# Fitting a minibinder to a uracil-DNA glycosylase-like protein

The surface in question is a patchwork of loops, helix faces and a short stretch of strand, mixing oily side chains with acidic ones. It belongs to a uracil-DNA glycosylase-like domain-containing protein from Microbacteriaceae.

Target sequence: MPHFDPAEAGVEARVLLLLEAPGPKTVPEWGGSGFISVDNDDPTAQNVWTSRKTVGLYEHVLAWNIVPWVLGRASVKPTAPELAQGSIELRGLLNLLPDLRVIVLAGQKAQDGWDAHLDLAIGDRYRVLRTVHPAGQSFSQAGAKERFTATLAKVVELTT

Starting binder, 63 residues with three helices: MKKTKEERKKEFREIMEEFFEYAKEKPTEEAKRSFKNYFKILSKKFGSEAAQYFAIEFIKFMR

Every structure and outcome here comes from computer prediction, and none is measured. Each mutant is built from and compared with the incumbent, the best design so far, and its edits carry forward only if it takes over.

## 1. K32L and E49H

Binder K32 rests on target L96, while binder E49 grazes the target around P22. Do K32L and E49H improve complementarity at the interface?

Prediction: No, binding is about unchanged, and the starting design stays.

H49 settles against target P22, but L32 only brushes target L96. A small gain may offset a small loss.

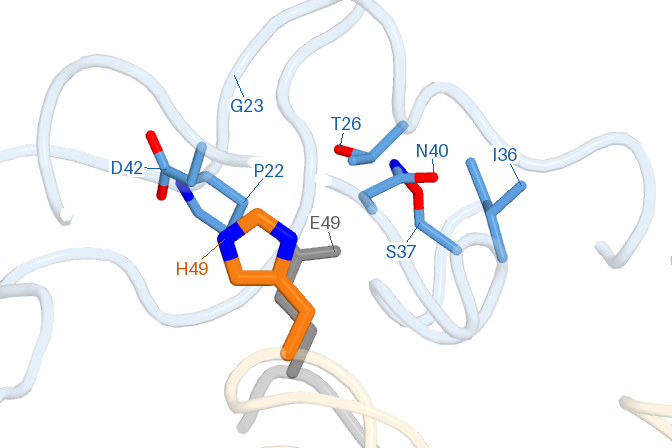
E49H, with the old side chain gray, the new one orange, and target residues including P22, T26 and I36 blue. These views use one predicted model apiece and draw its polar contacts as dashes; the text counts only contacts that most of the models share.

## 2. K9F and R63K

Binder K9 skims target E29 and F35, and the binder's terminal R63 forms a salt bridge with target E89. Do K9F and R63K make the binder stickier?

Prediction: No, less sticky.

The mutant has no reliable placement on the target, so contacts cannot explain the loss.

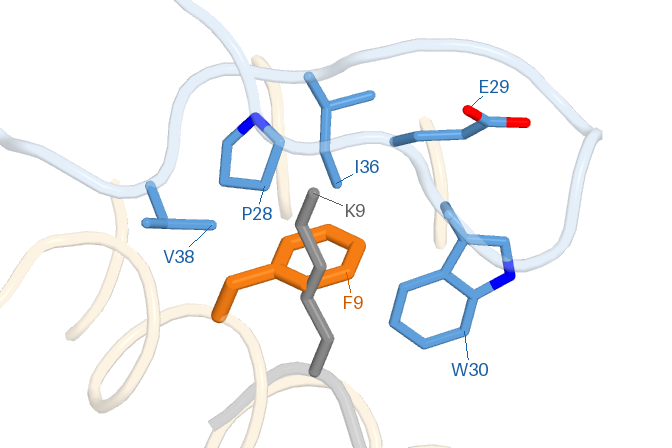
K9F beside target E29, W30 and I36.

## 3. K9E and I56V

Binder K9, in helix 1, lies near target E29, while I56, in binder helix 3, sits against target W64 and P68. Would K9E and I56V hurt binding?

Prediction: No, they should help greatly. This mutant becomes the incumbent.

The binder shifts. E9 meets target W30, V56 keeps both neighbors and adds target E89, and binder Q52 gains hydrogen bonds to target N65. The smaller valine may let helix 3 seat better, though neither edit is tested alone.

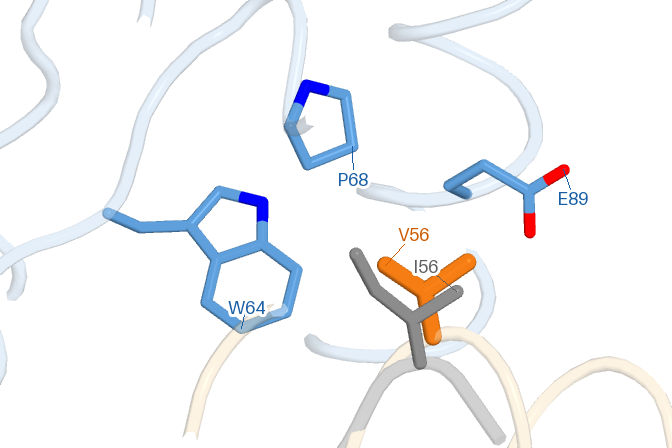
I56V with target W64, P68 and E89.

## 4. R8K, E9N and R63M

Binder R8 grazes target S37, E9 leans on target W30, and R63 pairs with target E89. Do R8K, E9N and R63M improve the fit?

Prediction: No, binding worsens.

K8 reaches target V38, while N9 touches target F35 and hydrogen-bonds to the target's I36 backbone. Uncharged M63 loses the salt bridge, which may outweigh those gains.

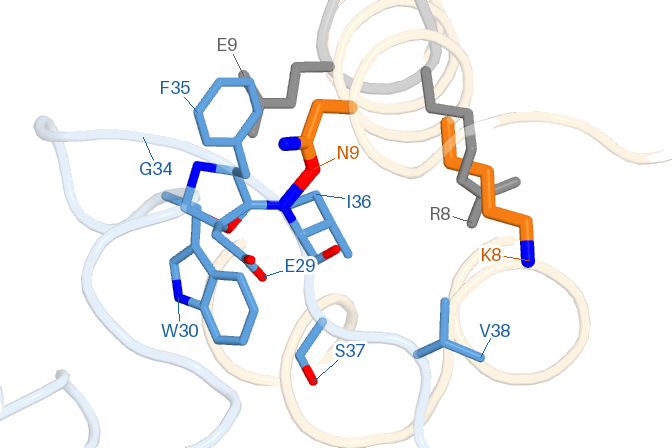
E9N and R8K near target W30, F35, I36 and V38.

## 5. F35A and K44Q

In helix 2, the binder's own F35 lies against target V11 and L96, and K44 just reaches target H3. Do F35A and K44Q make the binder stickier?

Prediction: No, far less sticky.

No dependable complex emerges. Removing a large ring from a hydrophobic contact is the likelier cause.

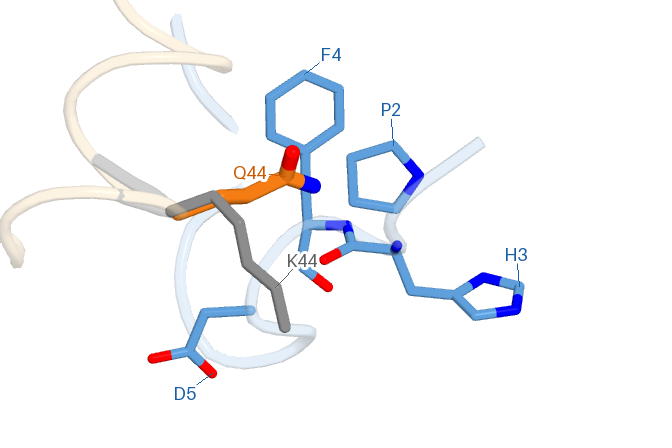
K44Q, overlaid on the incumbent's pose, near target H3, F4 and D5.

## 6. F12L and A55S

Binder F12 contacts target F35, and binder A55 sits against target W64. Would F12L and A55S hurt binding?

Prediction: Yes, severely.

The binder's position becomes uncertain. Leucine gives up an aromatic contact and serine puts a hydroxyl against a largely nonpolar ring, so either could be responsible.

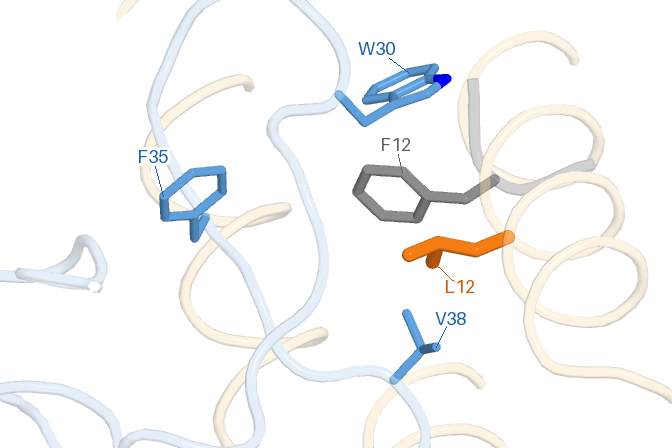
F12L with target W30, F35 and V38.

## 7. S43W and G47Y

Binder S43 lightly touches target E8, and G47, in a binder loop, has no consistent partner. Do S43W and G47Y improve complementarity?

Prediction: No, binding worsens sharply.

The new contacts cannot be trusted. The bulky rings may crowd the interface, or the loop may need glycine's flexibility.

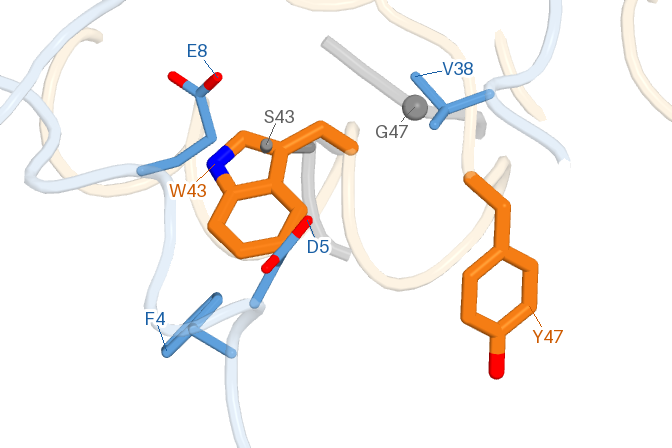
S43W and G47Y, overlaid on the incumbent's pose, near target F4, D5, E8 and V38.

## 8. K40I and Q52I

Binder K40 skims target A9 and E12. Binder Q52 nestles against target W64 and hydrogen-bonds to target N65 and P68. Do K40I and Q52I make the binder stickier?

Prediction: No, much less sticky.

No clear binding mode remains. Isoleucine's side chain cannot make glutamine's hydrogen bonds, which plausibly accounts for much of the loss.

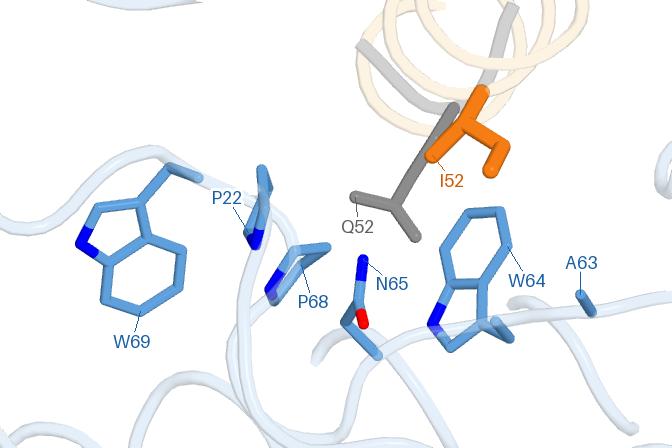
Q52I among target W64, N65 and P68.

## 9. E9P and F39R

Binder E9 touches target W30, and binder F39 covers target G10 and L62. Would E9P and F39R hurt binding?

Prediction: Yes, badly.

The mutant cannot be placed with confidence. Proline may disrupt helix 1, and arginine brings a charge to a nonpolar patch.

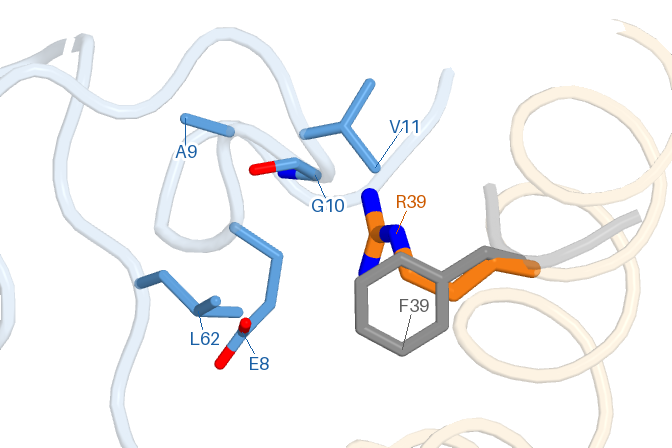
F39R, overlaid on the incumbent's pose, beside target G10, V11 and L62.

## 10. F12N, K36R and F39L

Binder F12 meets target F35, and binder F39 meets target G10 and L62. Binder K36 lies along target V11 and forms a salt bridge with target E12. Do F12N, K36R and F39L improve the fit?

Prediction: No, binding is far worse.

The docking is unresolved. Since arginine preserves the charge, the two lost rings are the stronger suspects.

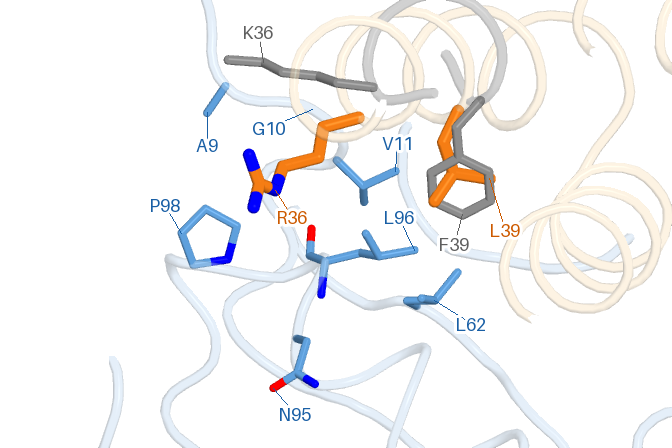
K36R and F39L near target G10, V11, L62 and L96.

## 11. K40D and K60N

Binder K40 brushes target A9 and E12, and binder K60 brushes target E89. Do K40D and K60N make the binder stickier?

Prediction: No, far less sticky.

D40 hydrogen-bonds to the target's V11 backbone, but binder V56 loses touch with target E89. Both edits remove positive charge near target glutamates, and aspartate may add repulsion.

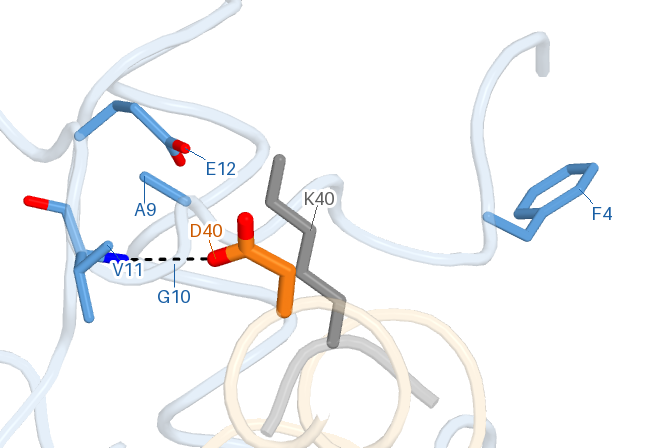
K40D beside target A9, V11 and E12.

## 12. E49I, V56F and F58W

Binder E49 touches target P22 and I36 and hydrogen-bonds to the target's G23 backbone. Binder V56 meets target W64, P68 and E89, while binder F58 meets target L96. Would E49I, V56F and F58W hurt binding?

Prediction: Yes, greatly.

No convincing arrangement appears. Two enlarged side chains may keep helix 3 from seating, and isoleucine forfeits glutamate's polar tip.

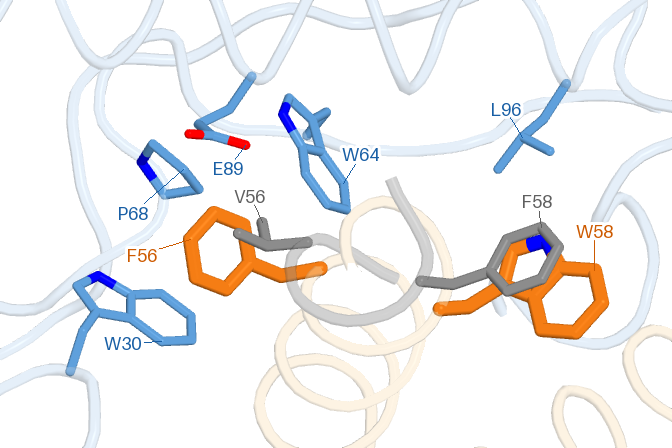
V56F and F58W with target W64, P68, E89 and L96.

## 13. K5P and E49Y

Binder K5 grazes target K25 and T26, while binder E49 contacts target P22, G23 and I36. Do K5P and E49Y improve complementarity?

Prediction: Yes, binding improves. Both edits join the incumbent.

The binder repositions, with Y49 lying against target T26 and hydrogen-bonding to target D42. Binder S43 and S48 gain hydrogen bonds too. P5 only skims target G31, so tyrosine's ring and hydroxyl may be the larger contribution.

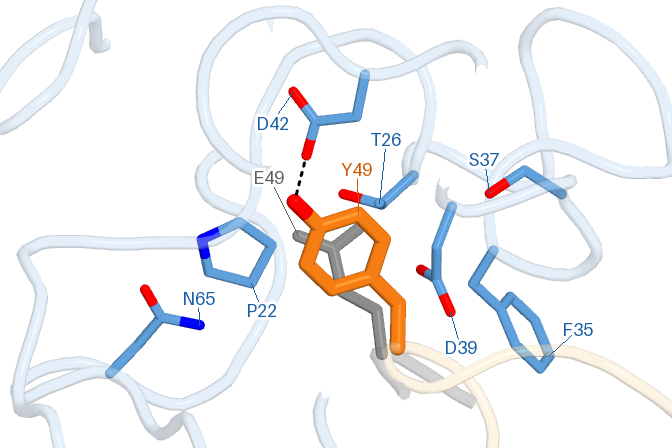
E49Y among target P22, T26, F35 and D42.

## 14. A50V and K60R

Binder A50 rests on target F35, and binder K60 just reaches target E89. Do A50V and K60R make the binder stickier?

Prediction: No, less sticky.

V50 keeps its partner, and R60 adds a salt bridge to target E89. These contacts do not explain the decline.

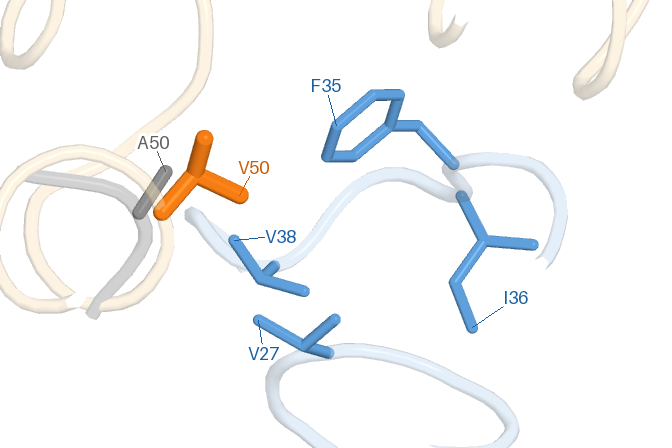
A50V near target V27, F35 and I36.

## 15. R8L, E9R and K60Q

Binder R8 now sits on target I36, E9 on target G32 and F35, and K60 near target E89. Would R8L, E9R and K60Q hurt binding?

Prediction: Yes, they are expected to hurt.

L8 retains target I36 and Q60 hydrogen-bonds to target E89. However, R9 makes only glancing contacts, and binder K40 loses its salt bridge to target E12. Those losses may dominate.

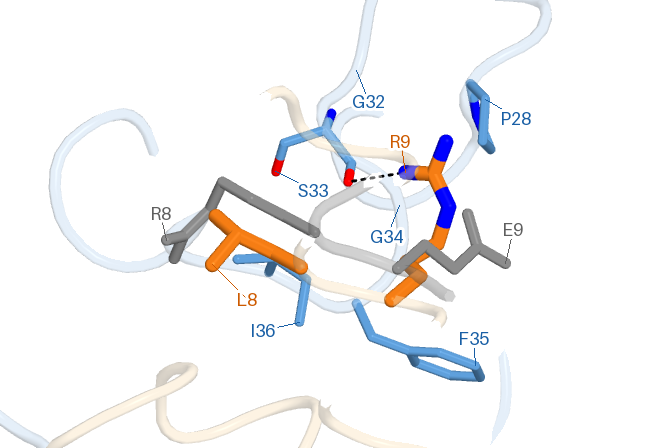
E9R and R8L along target G32, S33, F35 and I36.

## 16. A23I, K36A and A51Q

Binder A23 and A51 have no steady partners, while binder K36 touches target V11 and pairs with target E12. Do A23I, K36A and A51Q improve the fit?

Prediction: Yes, binding improves, and all three carry forward.

Q51 hydrogen-bonds to the target's A9 backbone, A36 keeps target V11 without the salt bridge, and I23 stays off the interface. Binder Y49 and Y53 gain contact with target F35, and binder I59 with target L96. Together these gains may outweigh contacts lost elsewhere.

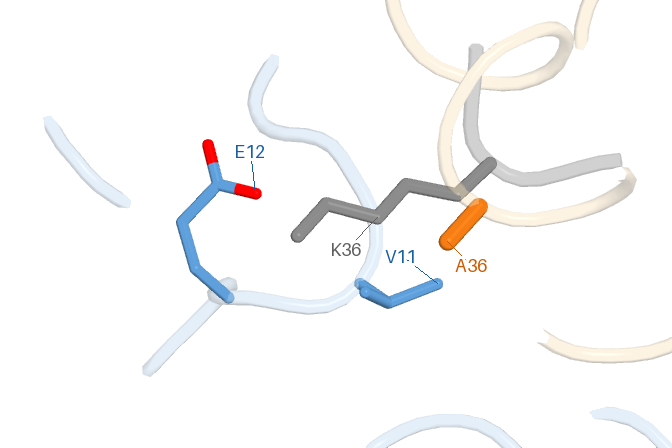
K36A beside target V11 and E12.

## 17. F35W, Y49N and R63K

Binder F35 touches target V11 and L96, Y49 spans target P22, T26 and F35, and R63 pairs with target E89. Do F35W, Y49N and R63K make the binder stickier?

Prediction: No, far less sticky.

W35 and K63 keep their partners, but N49 loses target P22. Binder Q52 also loses its bond to target P68, and binder I59 its contact with target L96, suggesting a wider loosening.

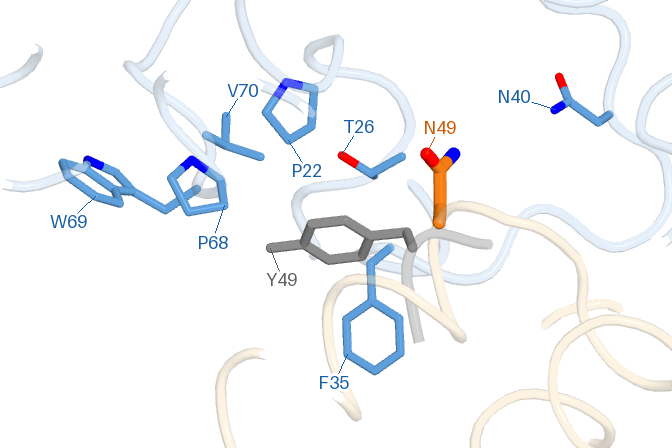
Y49N near target P22, T26 and F35.

## What this target wants

The best design is mutant 16, predicted to bind far better than the start. It carries K5P, K9E, A23I, K36A, E49Y, A51Q and I56V.

Final sequence: MKKTPEEREKEFREIMEEFFEYIKEKPTEEAKRSFANYFKILSKKFGSYAQQYFAVEFIKFMR

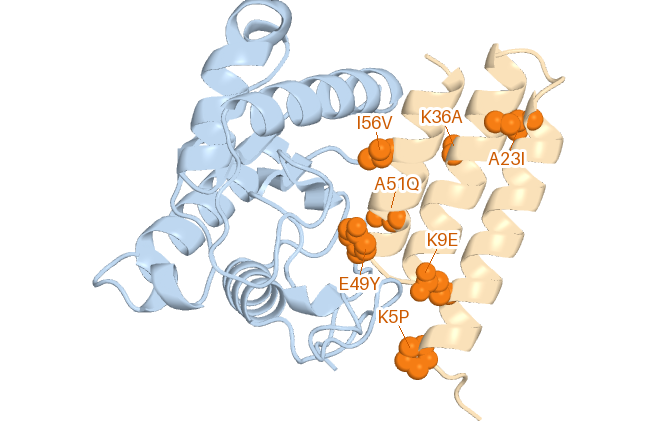
The final complex, with the target pale blue, the binder pale orange, and side chains changed from the start as orange spheres.

The predictions favor hydrophobic anchors on all three binder helices: F12 on target F35 and I36, F35 on target V11 and L96, F39 on target G10 and L62, and F58 and I59 around target L96. Facing target W64, they favor small nonpolar residues, binder A55 and V56. Near target F35, they favor glutamate at binder position 9 and tyrosine at 49.

The favored polar contacts are binder Q52 bonding to target N65 and P68, binder Q51 to the target's A9 backbone, and positively charged binder K40 and R63 pairing with target E12 and E89, respectively.

Because edits come in groups, individual roles remain inferences. Still, the predictions argue against removing the phenylalanines, crowding helix 3 or the loop before it, making binder position 52 nonpolar, or making position 40 acidic. They also caution against judging by salt bridges alone: one mutant gains a bridge and fares worse, while another loses one and fares better.